The target is the putative catalytic core domain-containing protein of the bacterial NTP pyrophosphohydrolase MazG.

Target sequence: MKACNKNIEKTLKLVGEMISLANSGDEDREDVGCGILYGILRDSAYRIKKIAEQEKNAHVSKGKWE

Starting minibinder sequence: SEEELEYLKKKERDLKEYEKAIKKIEKKGGVPSEEEVILIKAIAFYLGVKVEADLSDEEEAKKLLKKILKALKEEIKEVIEEIKELQ

Structure prediction before any mutation:
């Protein structure tokens, strides 16, 4: 697979790790500041996921997903 | 999708928690503590609310807190509408 496409997949993997960490951190937190941290982490991860999925879909539709 | 719905419900919960935190600071009054300033700036950054206020000034802090609360109420309303559209 081309490096540019592998990097999109790496981005989606990082997003998954960010969501997992946000959920765990939110569950284990003891203060409001950590709740804000992990809430922002979760929302940011979903925003990045949407962009990365859009970019992957564009590569597929143009026949560039190799 | 079911995943998008779950994300939006968590976002609504988080936004309501941010609103509660800002309301607590507003009701306490006075100059926000160093820890409270960090929370105010983090929430403002998340919402895209520009922080031009001198937060060591009690009246400027009050105005910013009201601006943040207005933005939070608008964002919560939008998230609730998005949830309804998926159901």

All structures and binding changes here are computed predictions, not laboratory measurements.

The binder with A42N is a stronger predicted hit than the starting design and becomes the running best. With alanine at this helix 2 position, the model cannot place the binder reliably. With asparagine it can, yet the new side chain only grazes target I36 and I40, too little contact to explain the gain.

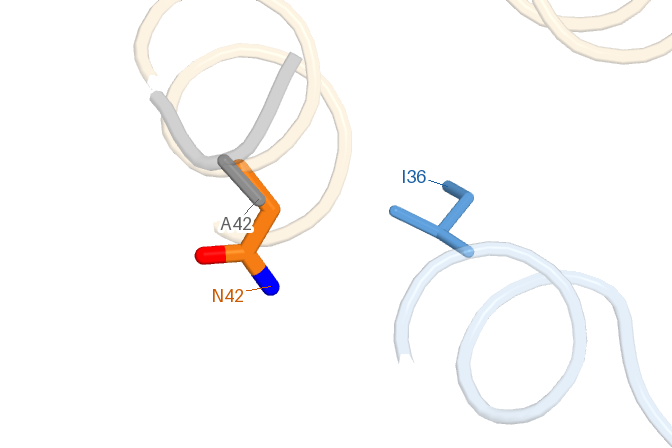
A42N near target I36, with the old side chain in gray, the new one in orange and target residues in blue. Here and below, any dashes link polar atoms that lie close in one sampled model; the description keeps to bonds found in a majority of the models.

Y7F is predicted to be about binding-neutral, and the tyrosine stays. Either ring, on binder helix 1, lies against target R42, D43 and Y46, but phenylalanine gives up a hydrogen bond to D43. The ring's packing therefore seems to matter more than the hydroxyl.

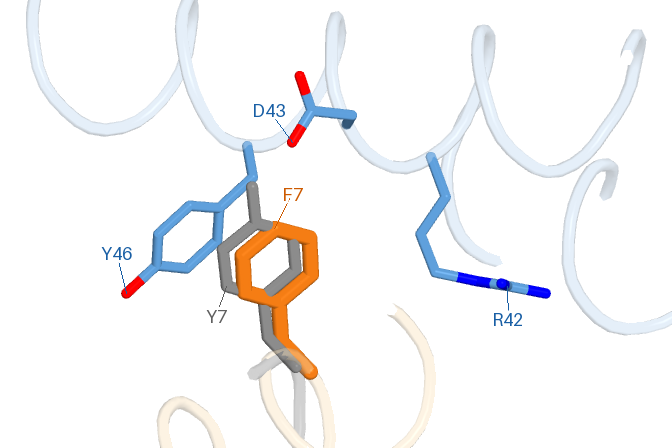
Y7F with target R42, D43 and Y46.

The model suggests that I43R leaves affinity for the target far lower than before. Binder I43, on helix 2, rests against target I36, and the arginine variant has no dependable binding mode. A long, charged side chain probably suits this hydrophobic contact poorly.

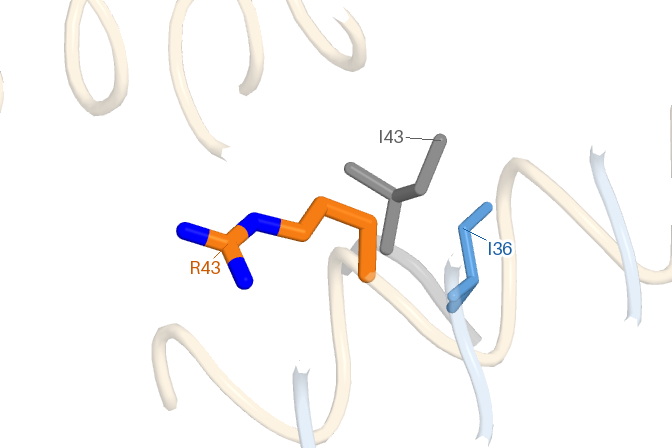
I43R beside target I36.

By the model's reckoning, the N42L variant is a much weaker binder than the running best. Leucine might seem a natural partner for target I36 and I40, which the asparagine only brushes, but the placement becomes uncertain, as it is with alanine. The position may favor a polar side chain.

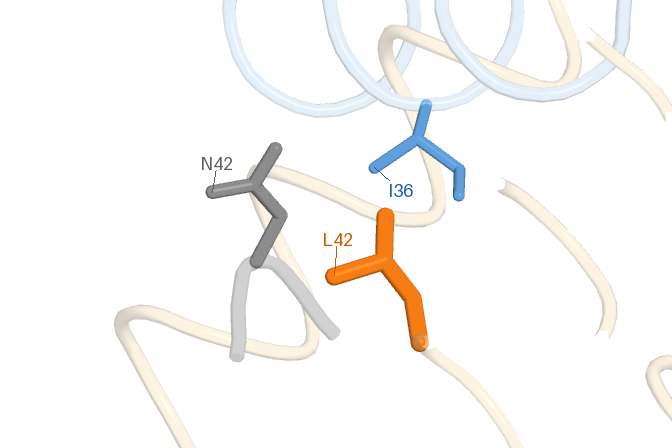
N42L near target I36, with the variant laid onto the earlier design's pose.

The binder with E12K, K20E, N42G and A53G is a weaker predicted hit than the running best and cannot be docked with confidence. Of the replaced residues, only N42 reaches the target. Its loss is a plausible cause, though the helix 1 charge reversals or the loop glycine at 53 could contribute.

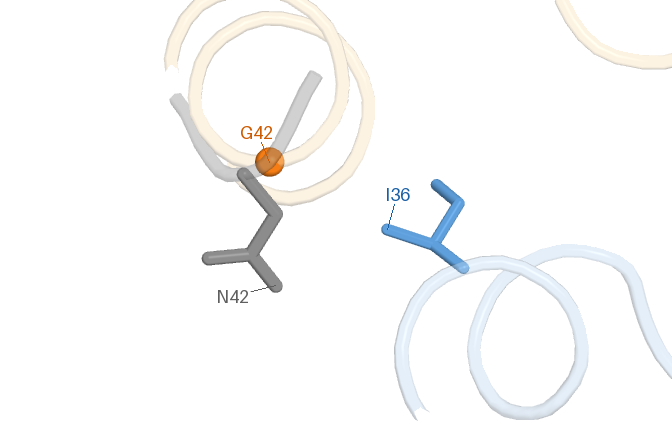
N42G near target I36.

Together, K10S, K11N, R13D and I43L are a predicted loss for binding, leaving no settled arrangement. In the running best, binder K10 hydrogen-bonds to target N23, binder K11 and R13 form salt bridges with target D43 and D26 respectively, and binder I43 meets target I36. Removing the salt bridges may hurt, but no single mutation can be blamed.

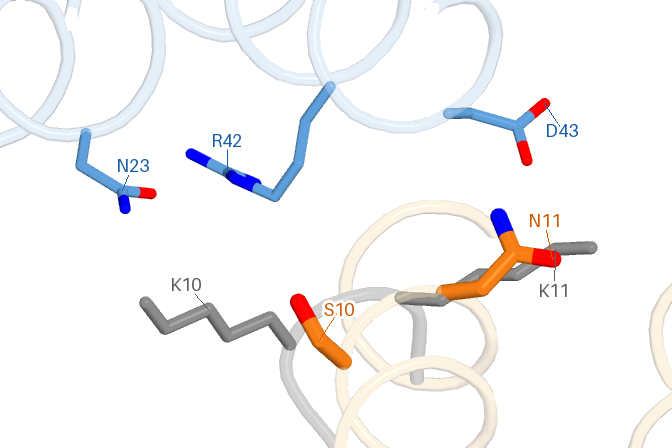
K10S and K11N with target N23, R42 and D43.

The model suggests that E6I, Y7K, D14F and I22V leave affinity much lower than before, with the binder's position unresolved. Binder E6 and I22 have no consistent target contacts to lose. Suspicion falls instead on removing the Y7 ring and the salt bridge from binder D14 to target R42.

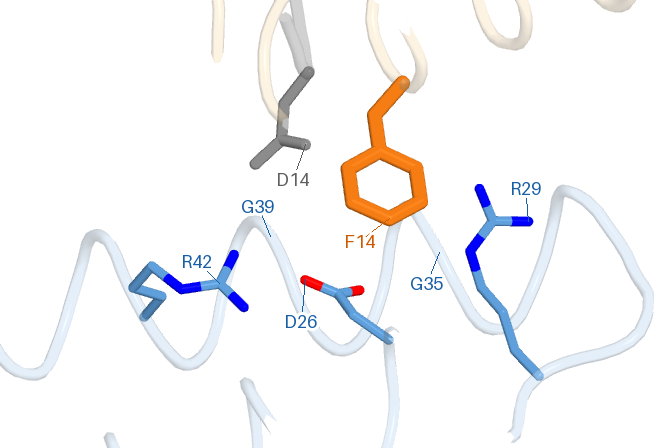
D14F with target D26, R29, G35, G39 and R42.

By the model's reckoning, the variant with D14F and Y46R binds far more weakly than the running best, and it too lacks a reliable placement. It removes the salt bridge to target R42, along with the helix 2 ring that covers target I40 and D43. Arginine could in principle pair with D43, but any such benefit does not rescue this combination.

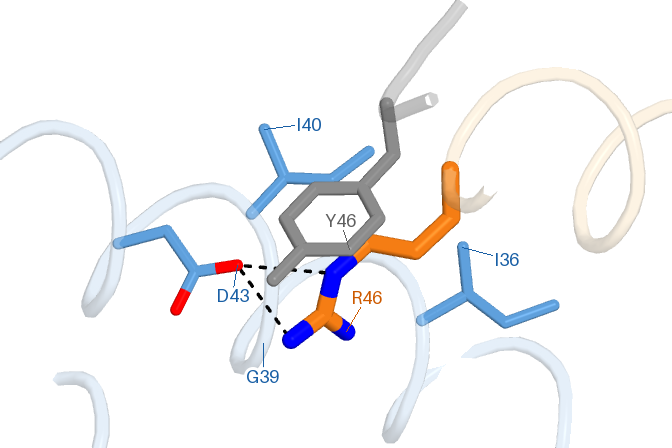
Binder Y46R with target I36, G39, I40 and D43.

The binder with K10Q is a stronger predicted hit and becomes the running best. The lysine, on helix 1, hydrogen-bonds to target N23 but holds its positive charge close to target R42. Glutamine loses that bond and still leans on R42, so relief of repulsion is a likely explanation. Target D43 also gains packing from binder K11 and a hydrogen bond from binder Y46.

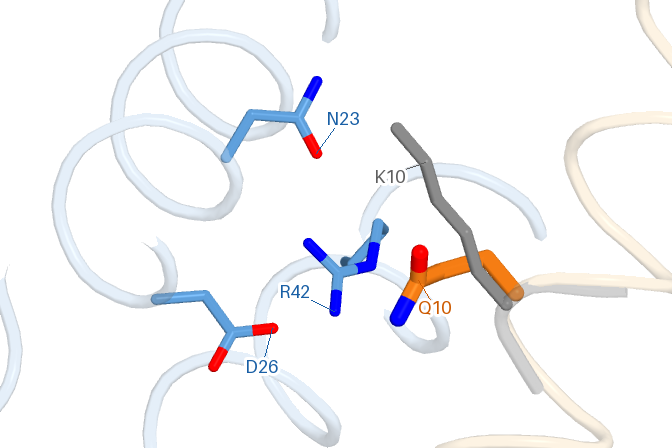
K10Q with target N23, D26 and R42.

E12K with A21V is a predicted gain for binding, and both helix 1 mutations are kept. Position 12 has no regular target contact with either side chain. At 21, alanine scarcely reaches target V32, whereas valine sits against it. The fuller hydrophobic contact may help, though its effect cannot be separated from the charge reversal.

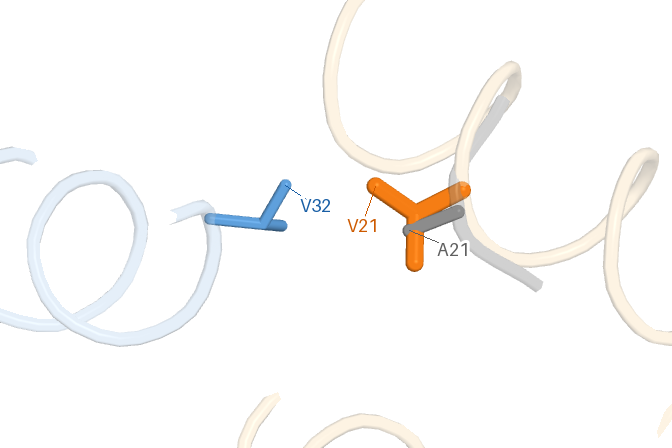
A21V beside target V32.

The model suggests that E26L, I38K, L72F and E75K leave affinity higher than before, and all four carry forward. These positions are spread over the three helices and none engages the target steadily, so the effect is presumably indirect. Binder Y18 now lies against target G35 and hydrogen-bonds to its backbone, binder F45 meets target I40, and binder K11 is no longer near the like-charged target R47. In exchange, binder V21 and L39 lose their packing against target V32 and I36, respectively.

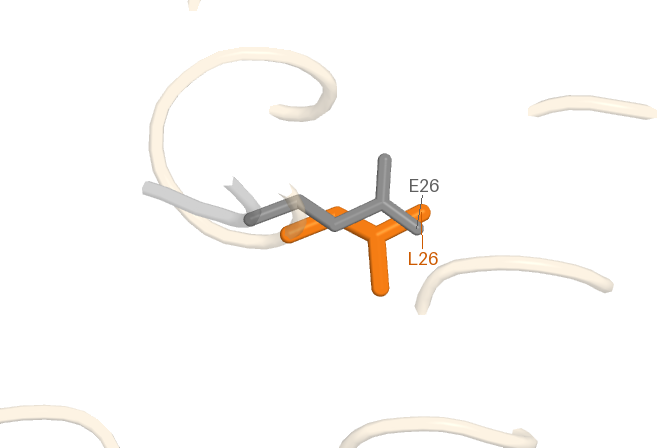
E26L, with no target residue close enough to be drawn.

E17D with F45S is a large predicted loss for binding. The shorter aspartate on helix 1 keeps the charge but loses the salt bridge to target R29, while the serine on helix 2 gives up the ring's contact with target I40. Binder Y18 and Y46 also lose packing against target G35 and G39, and contacts regained at target V32 and D43 do not compensate. Either mutation, or both, could be responsible.

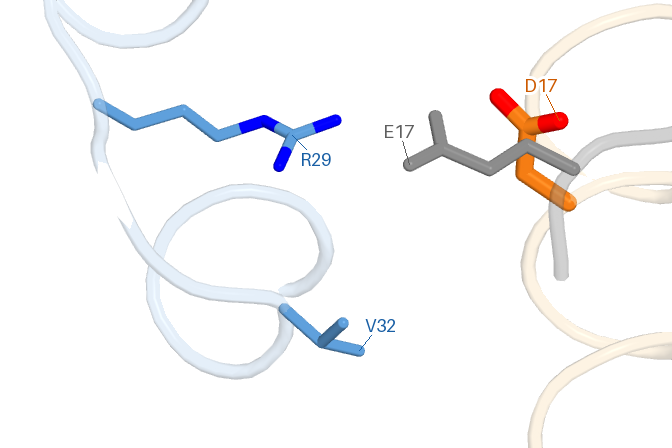
E17D with target R29 and V32.

The binder with Y46N is a weaker predicted hit than the running best. The tyrosine spans target G39, I40 and D43. Asparagine still touches I40 and hydrogen-bonds to D43, but it leaves G39, and binder K11 loses its salt bridge to D43. A small polar group appears to be an incomplete substitute for the broad ring.

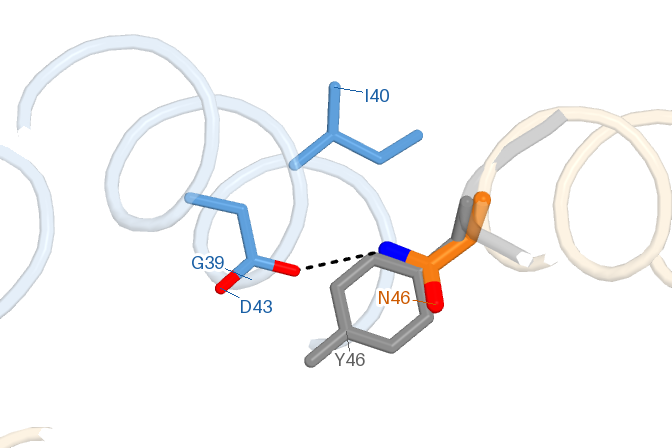
Binder Y46N with target G39, I40 and D43.

Y18S is a large loss for predicted binding. The helix 1 tyrosine rests on target G35 and I36 and hydrogen-bonds to the G35 backbone, which glycine's lack of a side chain leaves accessible. Serine also has a hydroxyl but seems too short to use it there, and it only skims I36. Among other shifts, binder E17 loses its salt bridge to target R29, and binder Y7 and L39 lose packing against target D43 and V32, suggesting that the ring helps seat the whole interface.

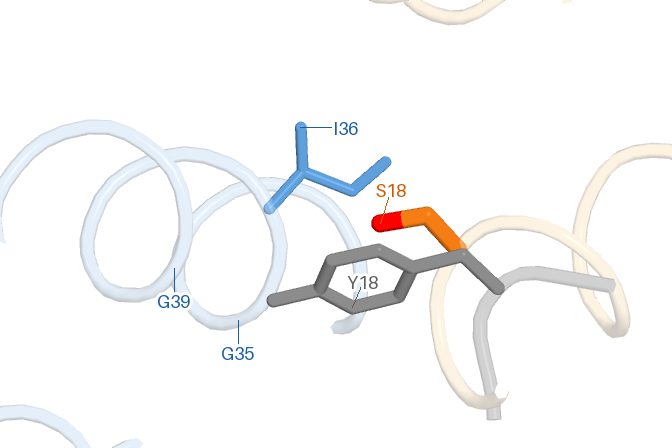
Y18S with target G35, I36 and G39.

The model suggests that Y7K, Q10K, D14A and Y46L leave affinity far lower than before, with no trustworthy bound arrangement. The design removes two interface rings and the acidic partner of target R42, and puts lysines at two positions that touch that arginine. Lost packing and charge repulsion are both plausible causes.

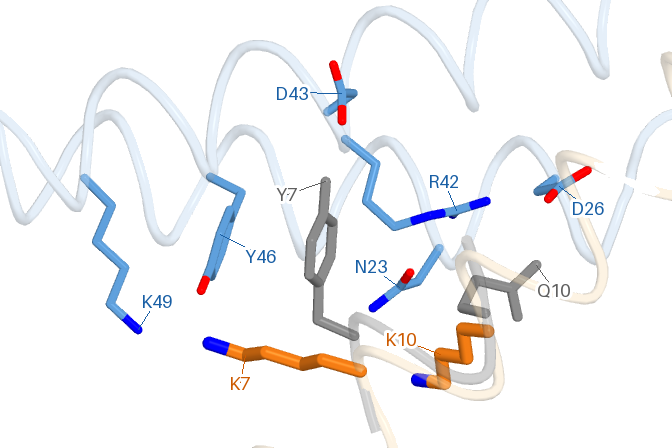
Y7K and Q10K with target N23, D26, R42, D43, Y46 and K49, the variant laid onto the earlier design's pose.

By the model's reckoning, the variant with L8K and I76K is a stronger binder than the running best, and both mutations are kept. Neither position, on helices 1 and 3 respectively, holds a target contact before or after. Elsewhere, binder E3 gains a hydrogen bond to target Y46 and binder V21 returns to target V32, but the contacts do not show how the lysines bring this about.

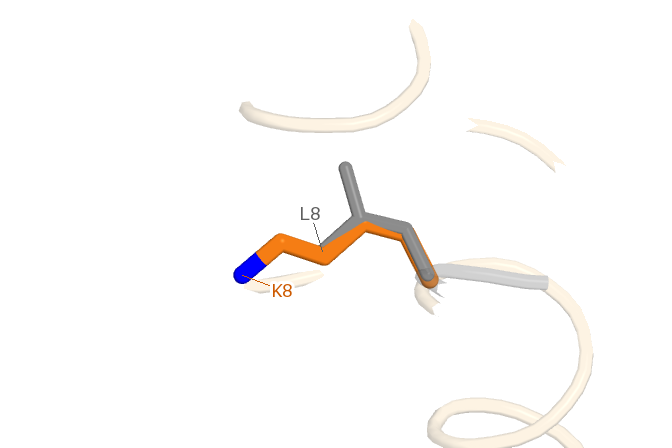
L8K, with no target residue close enough to be drawn.

The best design overall carries L8K, K10Q, E12K, A21V, E26L, I38K, A42N, L72F, E75K and I76K. It is predicted to bind far better than the start, through a confidently modelled interface.

Final sequence: SEEELEYKKQKKRDLKEYEKVIKKILKKGGVPSEEEVKLIKNIAFYLGVKVEADLSDEEEAKKLLKKILKAFKEKKKEVIEEIKELQ

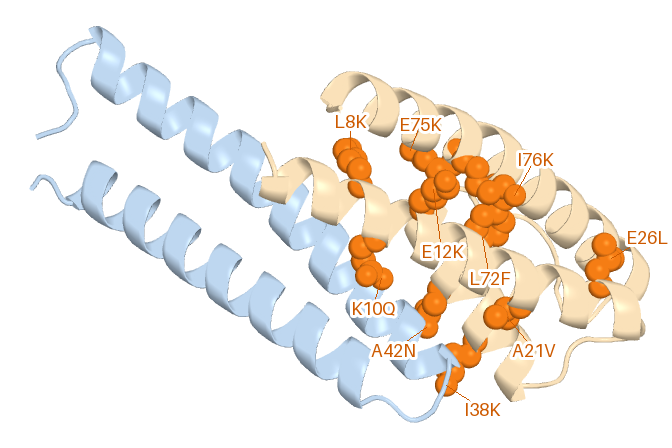
The whole final complex, with the target in pale blue, the binder in pale orange and side chains that differ from the start as orange spheres.

The predictions favor a binder that lays aromatic rings along the target helix running from V32 to K49. Binder Y18 covers target G35 and I36 and has the clearest support from a single mutation. Binder Y46 covers target G39, I40 and D43, with binder F45 also on I40. Binder position 7 lies against target R42, D43 and Y46, where tyrosine and phenylalanine do about equally well. Aliphatic side chains complete the patch, with binder V21 and L39 on target V32 and binder I43 on target I36.

Around this patch, the predictions favor complementary charges: binder E3, K11, D14 and E17 pair with target K49, D43, R42 and R29, respectively. Neutral glutamine is preferred to lysine at binder position 10, and asparagine to alanine or leucine at 42, despite its minimal contact. The changes to avoid are shrinking the interface rings, putting arginine at binder position 43 and adding positive charge beside target R42. Removing the salt bridges also looks unfavorable, although that evidence comes from combined mutations. Positions away from the interface deserve attention too, since changing them can improve predicted binding.